# An antibody interface on an ArsR/SmtB metalloregulator

The surface covered by this antibody Fv joined a loop and nearby helices to a helical stretch toward the target's C-terminus. The target was an ArsR/SmtB family metalloregulator transcription factor from Chromatiales. All structures and binding outcomes here were computed by a predictive model, not measured.

Target sequence: MDLESHPFFHALSDPTRIRCLALLHAHGDLCVCDLTRALDQSQPKISRHLALLRDVGVVQARREGVWMHYHVNRELPAWAKGVLDVALPAFSATPQGRADQLAWADKAERCSPGEVND

Starting design: VH: EVQLQQSGADLVKPGASVKLSCTASGFTSTDYHIHWVKQRPEQGLEWIGRIDPEDGDTKYDPKFQGKATITTDTSSNTAYLQLSSLTSEDTAVYYCASKDIAIDSGFNYWGQGTSVTVSS VL: DIQMTQSPASLSASVGETVTITCRASGNVADLLAWYQQKQGKSPQLLVYSNKPSLDGVPSRFSGSGSGTQYSLKINSLQPEDFGSYYCQHYGRTPYTFGGGTKLEIK

Predicted structure:
Amino acid sequence: MDLESHPFFHALSDPTRIRCLALLHAHGDLCVCDLTRALDQSQPKISRHLALLRDVGVVQARREGVWMHYHVNRELPAWAKGVLDVALPAFSATPQGRADQLAWADKAERCSPGEVND
Amino acid sequence: EVQLQQSGADLVKPGASVKLSCTASGFTSTDYHIHWVKQRPEQGLEWIGRIDPEDGDTKYDPKFQGKATITTDTSSNTAYLQLSSLTSEDTAVYYCASKDIAIDSGFNYWGQGTSVTVSS
Amino acid sequence: DIQMTQSPASLSASVGETVTITCRASGNVADLLAWYQQKQGKSPQLLVYSNKPSLDGVPSRFSGSGSGTQYSLKINSLQPEDFGSYYCQHYGRTPYTFGGGTKLEIK
Repeated sequence: MDLESHPFFHALSDPTRIRCLALLHAHGDLCVCDLTRALDQSQPKISRHLALLRDVGVVQARREGVWMHYHVNRELPAWAKGVLDVALPAFSATPQGRADQLAWADKAERCSPGEVND
Repeated sequence: EVQLQQSGADLVKPGASVKLSCTASGFTSTDYHIHWVKQRPEQGLEWIGRIDPEDGDTKYDPKFQGKATITTDTSSNTAYLQLSSLTSEDTAVYYCASKDIAIDSGFNYWGQGTSVTVSS
Repeated sequence: DIQMTQSPASLSASVGETVTITCRASGNVADLLAWYQQKQGKSPQLLVYSNKPSLDGVPSRFSGSGSGTQYSLKINSLQPEDFGSYYCQHYGRTPYTFGGGTKLEIK
């Protein structure tokens, strides 16, 4: 499916999806449980938002063992990548964005390989 | 308009349990948590825990694990705080409060508080 | 877990004075810090979140400031209705700890 601007911006218009995207943009490939912990939201809610981003084509999923990992779609058209490259660092500089980065950097409860989730 | 309505005051005996309620109305989405906060007479505020009313996900301050159990009834938009094995230390006003889970906010809505008195 | 140290525990001031209440976090809270006012017998009310006034129309004499681990609530030109207790709270990650509170008494 070709990525059109209206669905793309609709996918970005949710605060939780922006928070997910900001961490993925800054840190690349992340496990769902890292996002769940950093954002203090339930895994089903985070998985639902990530699935919506995947279905629109903003992120891609891969399975590593039993874990689902996500990253920003590496094949995004240049206009969409440009929007993310501008908007997501701006969000990461806000109080919530900075708090999310700090929560992610706390290594106490990283995902373990081999655990089933989703 | 968002409102959190709490159950009425309780007088209970030591060793018993009590279950407090907090009914939410006026929310335009399910993207909020309900938090419970304790305030002993002439003392400060203590965070007990929170629940996501959509799926029942909970988090607690470690010092309330085993004492407090937070549940929800989605059909009535009500969250509950159950306190077990009551002692005089549990005599307090208990507040529910809401926080949006996706946007930057503090606890922007508070219930009126429920007084629990533990007395022999 | 992040601990909040709030000072002073009590404060007496005259109407018209400017007062400052401070709050120190044991770790960086990234400005996710709130200030609440609680009047006798009432629920707490949000005054400031992330150094911004609450959307419910807080008087402009209340302002929050700070970053990292150090935060302040300033009340300019104190009014009789400002009498009560004040609490800081971080809300970045659980547990969402409160400061010990400041009782503001107006002389």

Numbering runs sequentially along each chain, without an antibody numbering scheme. Binder residues are marked heavy or light, and all others belong to the target. Each candidate was built on the best design so far and compared with it.

## Around K45 and Q96

The first candidate combined heavy I101H with light T94I. Heavy I101 had packed against Q41 and K45, its backbone hydrogen-bonding to R19 and Q41, while light T94 had grazed D40. Predicted binding was essentially unchanged, and neither swap was kept. The histidine only brushed P15 and Q41, but light I94 settled against D40 and heavy D31 reached R48 and H49, perhaps offsetting the losses.

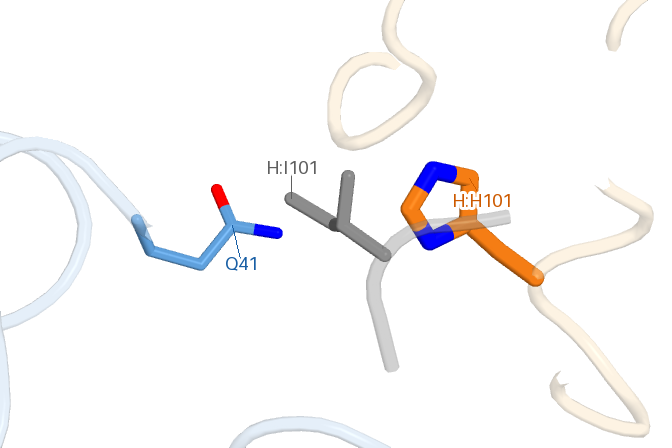
Heavy I101H near Q41, overlaid on the new pose, with the old side chain gray, the new one orange and target residues blue. Dashes in these pictures mark polar contacts in a single prediction; the text counts only contacts that most of the models share.

Heavy D31W and light D31Y replaced aspartates that had formed salt bridges with K45 and R98, respectively. The pair was predicted to diminish binding sharply. No reliable pose emerged, plausibly because neutral aromatic rings could not replace either charge pairing.

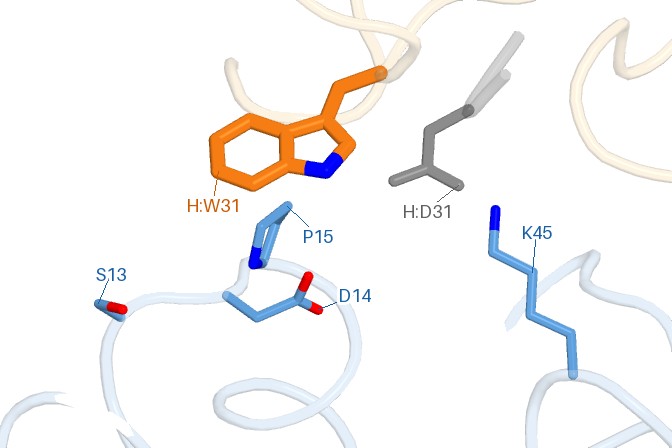
Heavy D31W with S13, D14, P15 and K45.

In heavy E54R/D104T, the original glutamate had paired with K45 and R48, and the aspartate had lightly touched P95 and Q96. The swaps were predicted to diminish binding greatly. The complex could not be placed with confidence. An arginine facing positive side chains suggested repulsion, although its effect was not isolated.

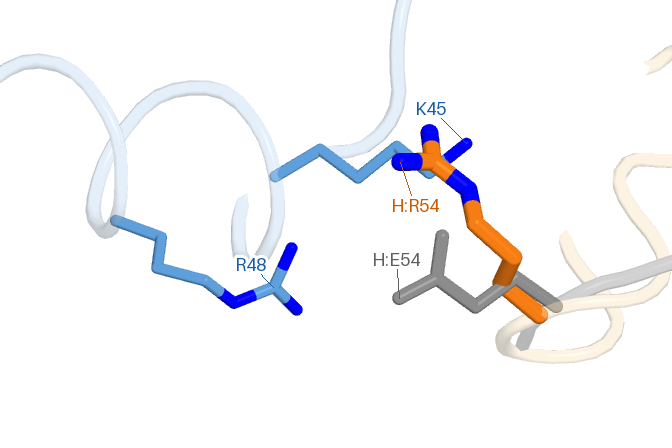
Heavy E54R beside K45 and R48, overlaid on the earlier pose.

Heavy D104E lengthened that same aspartate at the edge of P95 and Q96. It was predicted to boost binding and was carried forward. The glutamate packed against Q96, and heavy D31 gained contacts with Q41 and R48. The extra methylene probably supplied useful reach while preserving the charge.

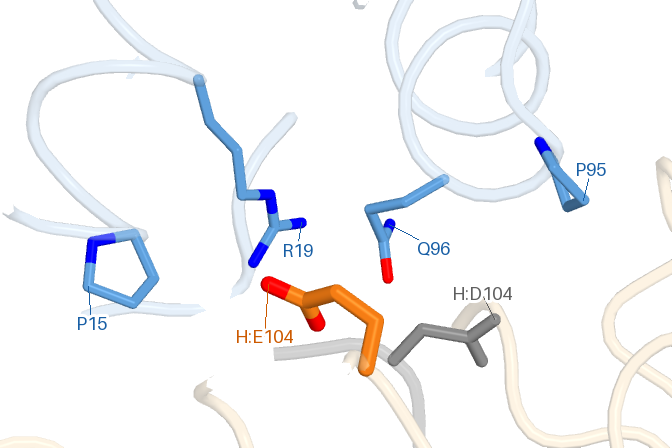
Heavy D104E with P15, R19, P95 and Q96.

## The light chain along P95 to L102

Light L32N/S54P changed a leucine lying against P95, Q96 and A99, and a serine without steady target contact. Predicted binding held level, so the best design so far stood. Light N32 kept only P95, adding a hydrogen bond to its backbone, and the proline stayed clear of the target. Polar contacts may have compensated for lost packing.

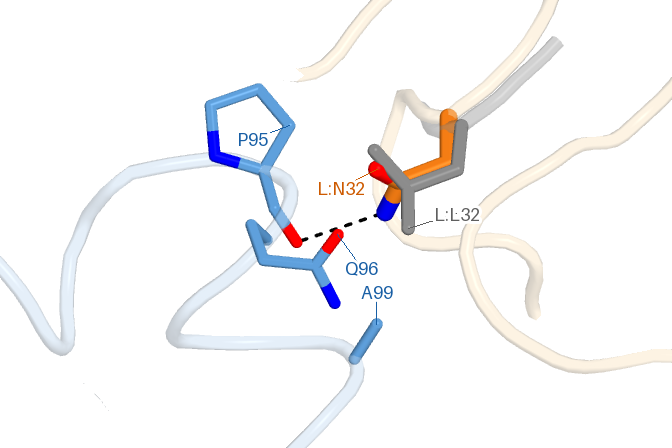
Light L32N with P95, Q96 and A99.

Heavy E54M with light L32F altered both the partner of K45 and R48 and the leucine on P95, Q96 and A99. The combination was predicted to diminish binding severely and yielded no dependable pose. Methionine, like arginine earlier, lacked the negative charge suited to that basic patch, though the bulky phenylalanine might also have interfered.

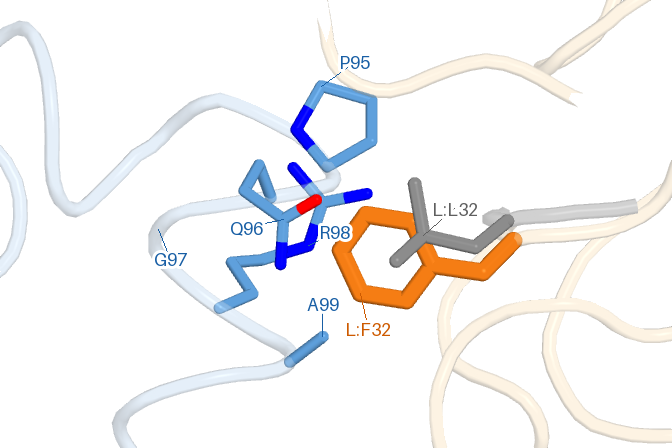
Light L32F beside P95 through A99, overlaid on the earlier pose.

Light D31Y then appeared alone, replacing the aspartate that lay on P95 and paired with R98. It was predicted to diminish binding substantially. Tyrosine still packed on P95, but the salt bridge was gone, as was light N28's contact with L102. Charge therefore seemed important here, and this swap might have sufficed to explain the earlier double aromatic result.

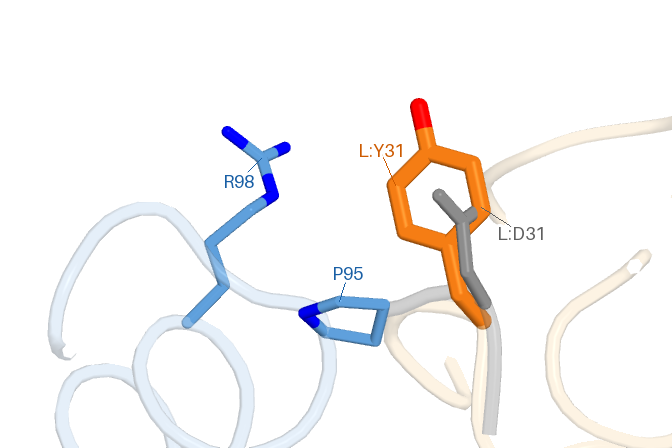
Light D31Y with P95 and R98.

Heavy R50Y/light N28Y introduced tyrosines for an arginine paired with D40 and an asparagine resting on L102. This candidate was predicted to diminish binding markedly. Light Y28 retained L102, whereas heavy Y50 merely skimmed D40, and heavy T30 and D31 lost hydrogen bonds. The missing salt bridge was a plausible cause, though the swaps were not separated.

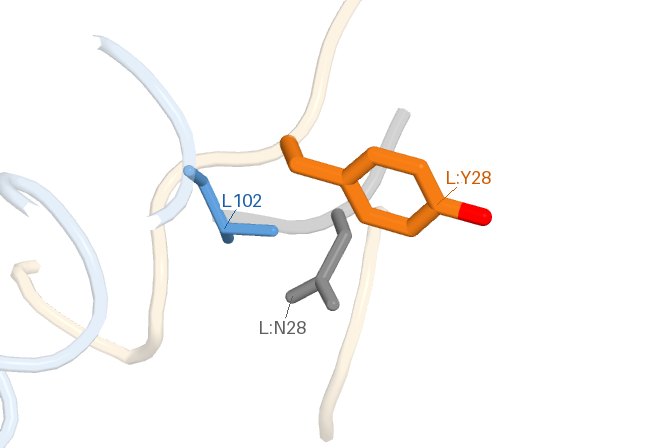
Light N28Y beside L102.

## The loop around D40

Heavy H33D/K99R replaced a histidine packed against D40 and a lysine just reaching Q96. Together they were predicted to boost binding, and both were retained. Neither new residue touched the target steadily, but heavy E54 gained packing on R48 and a hydrogen bond to H49, and heavy I101 met P15. The benefit may have come indirectly, through repositioned loops.

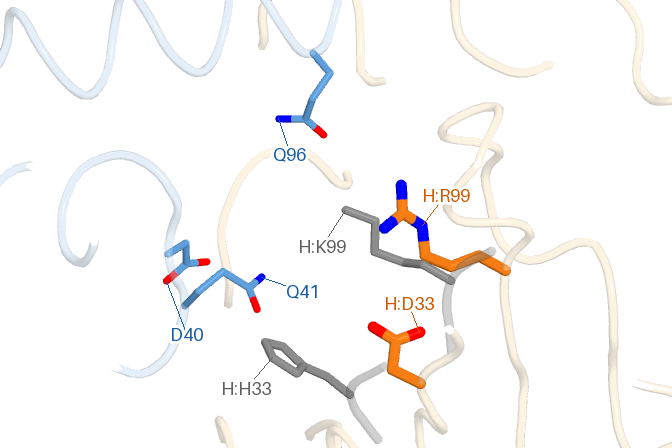
Heavy H33D/K99R with D40, Q41 and Q96.

Heavy K59H came with light R93Y. The lysine had formed a salt bridge with D40, while the arginine had packed against D40 and hydrogen-bonded to the backbone of R37 and A38. The pair was predicted to diminish binding heavily, and its pose was uncertain. Removing positive charge around an acidic residue was the likeliest explanation.

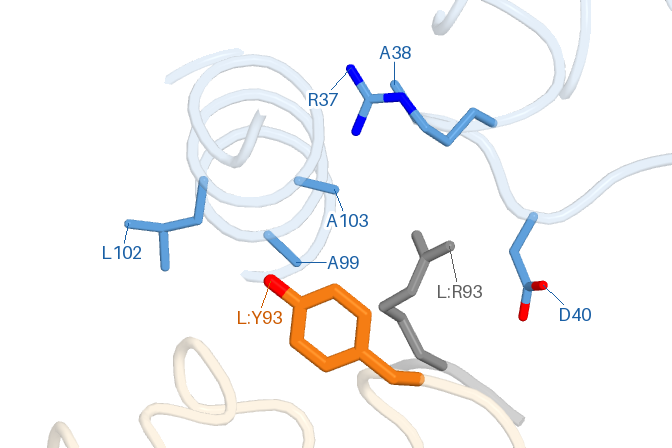
Light R93Y with R37, A38, D40, A99, L102 and A103, overlaid on the earlier pose.

## The heavy-chain loops and the light-chain rim

Heavy E104D/light A30G shortened the glutamate on Q96 and removed the methyl group lying against R98 and A99. The swaps were predicted to diminish binding by a wide margin. The antibody adopted another pose, with heavy D104 meeting R54 and Y70. Lost reach and a more flexible light-chain loop could both have contributed.

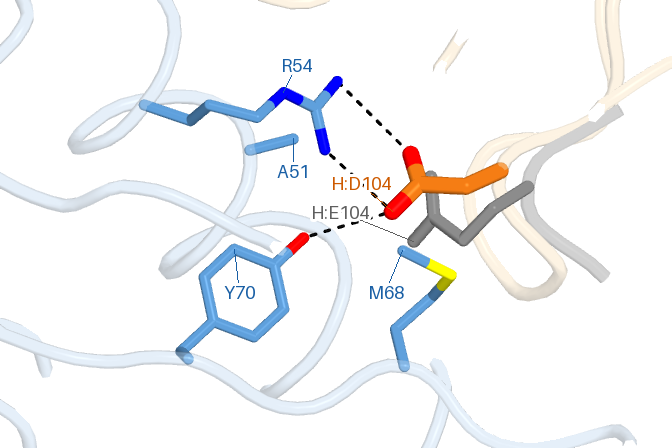
Heavy E104D with A51, R54, M68 and Y70, overlaid on the new pose.

Heavy R50N/light S50R changed residues that, by then, only grazed D40 and P95, respectively. This candidate was predicted to diminish binding steeply. The pose shifted, leaving heavy N50 without a steady partner and light R50 paired with D118 but close to the like-charged R63. A long cation may have fitted poorly beside P95, near R98.

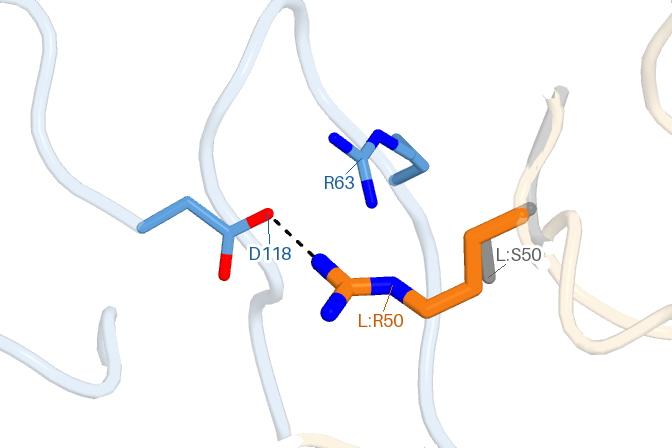
Light S50R with R63 and D118, overlaid on the new pose.

Heavy E104L/light D31I put hydrophobic residues in place of the acids contacting Q96 and the P95/R98 patch. They were predicted to diminish binding considerably. Heavy L104 still packed on Q96 and light I31 on P95, but the R98 salt bridge vanished. As with tyrosine, packing apparently could not substitute for charge at light position 31. The leucine's share remained unknown.

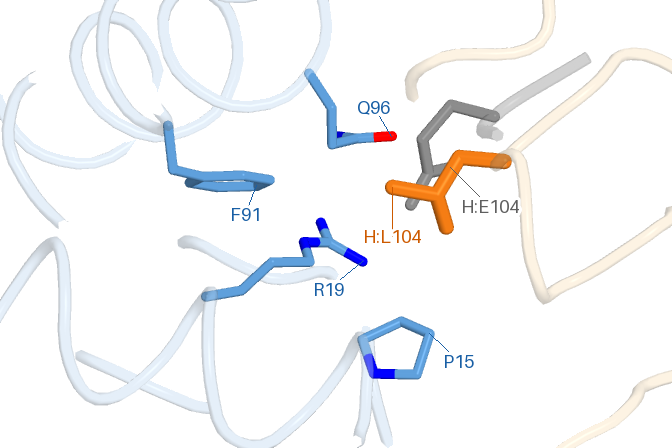
Heavy E104L with P15, R19, F91 and Q96.

Heavy D55L/light S50R replaced an aspartate hydrogen-bonded to S42 and the serine skirting P95. The pair was predicted to diminish binding drastically. In a different pose, heavy L55 lay on R48 and H49, and light R50 on M68. Both candidates carrying light S50R had moved, which implicated that swap, although losing the S42 bond may also have mattered.

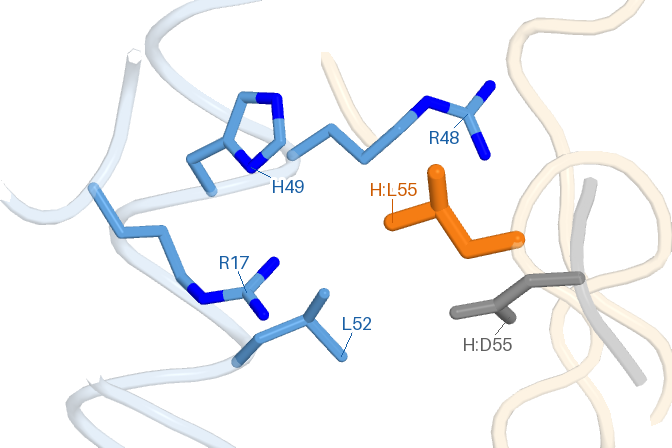
Heavy D55L with R17, R48, H49 and L52, overlaid on the new pose.

Heavy I103Y/light G92A changed an isoleucine that by then lacked steady target contact and a glycine at the fringe of Q96. The combination was predicted to boost binding and became the best design so far. Neither new residue engaged the target steadily. Heavy K59 gained packing on D40 while other packing was lost, so the contacts did not explain the improvement.

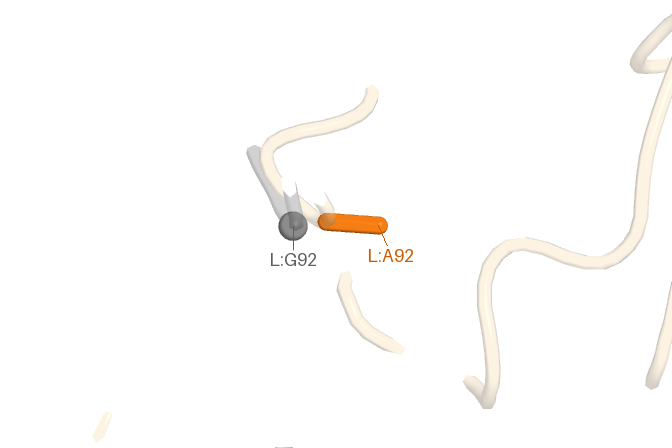
Light G92A, with no target residue close enough to draw.

Light A30V enlarged the alanine resting on R98 and A99. Predicted binding stayed about the same, and the alanine was kept. Valine additionally reached L102, but light N28 lost that contact and heavy K59 lost its packing on D40, suggesting an even trade.

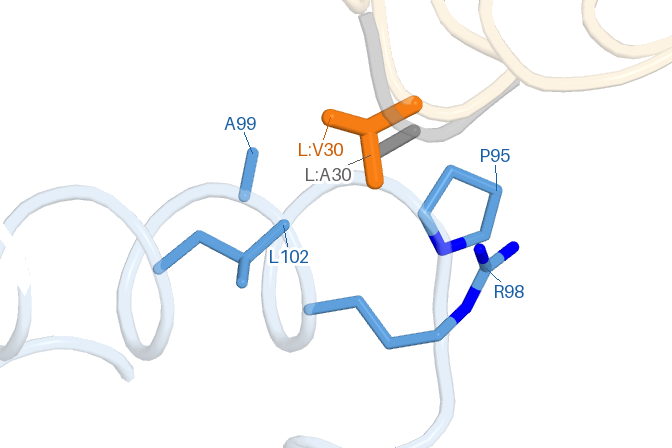
Light A30V with P95, R98, A99 and L102.

## The interface as a whole

The best design overall carried heavy H33D/K99R/I103Y/D104E and light G92A. These swaps were predicted to boost binding greatly over the starting design, and the interface was modelled with confidence.

Final design: VH: EVQLQQSGADLVKPGASVKLSCTASGFTSTDYDIHWVKQRPEQGLEWIGRIDPEDGDTKYDPKFQGKATITTDTSSNTAYLQLSSLTSEDTAVYYCASRDIAYESGFNYWGQGTSVTVSS VL: DIQMTQSPASLSASVGETVTITCRASGNVADLLAWYQQKQGKSPQLLVYSNKPSLDGVPSRFSGSGSGTQYSLKINSLQPEDFGSYYCQHYARTPYTFGGGTKLEIK

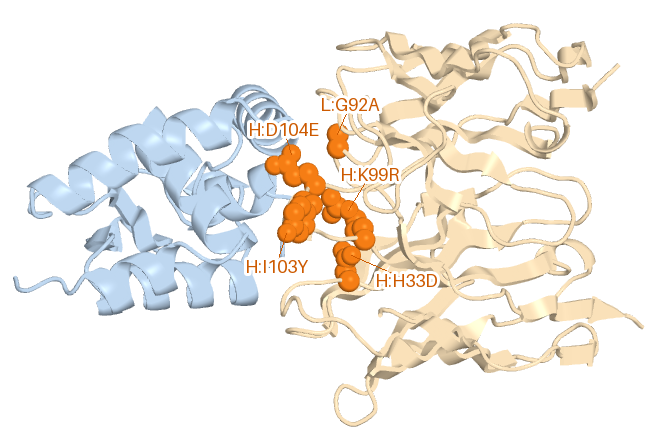
The final complex, with the target pale blue, the binder pale orange and side chains differing from the start as orange spheres.

The predictions favored charge complementarity across this surface. Acidic heavy D31, D52 and E54 met K45, with heavy E54 also pairing with R48, and heavy D55 hydrogen-bonded to S42. Basic heavy R50 and K59, together with polar light T94, held D40. The clearest single-swap evidence supported aspartate at light 31, opposite R98, and glutamate at heavy 104, which ultimately hydrogen-bonded to T94 and the Q96 backbone.

Modest side chains supplied the packing: heavy I101 on P15, light N28 on L102, alanine or valine at light 30 on R98 and A99, and leucine or asparagine at light 32 on P95. The predictions argued against neutralizing light D31 and, less directly because the swaps came in pairs, against losing the acid at heavy 54, stripping positive residues from around D40, or placing glycine at light 30 or arginine at light 50.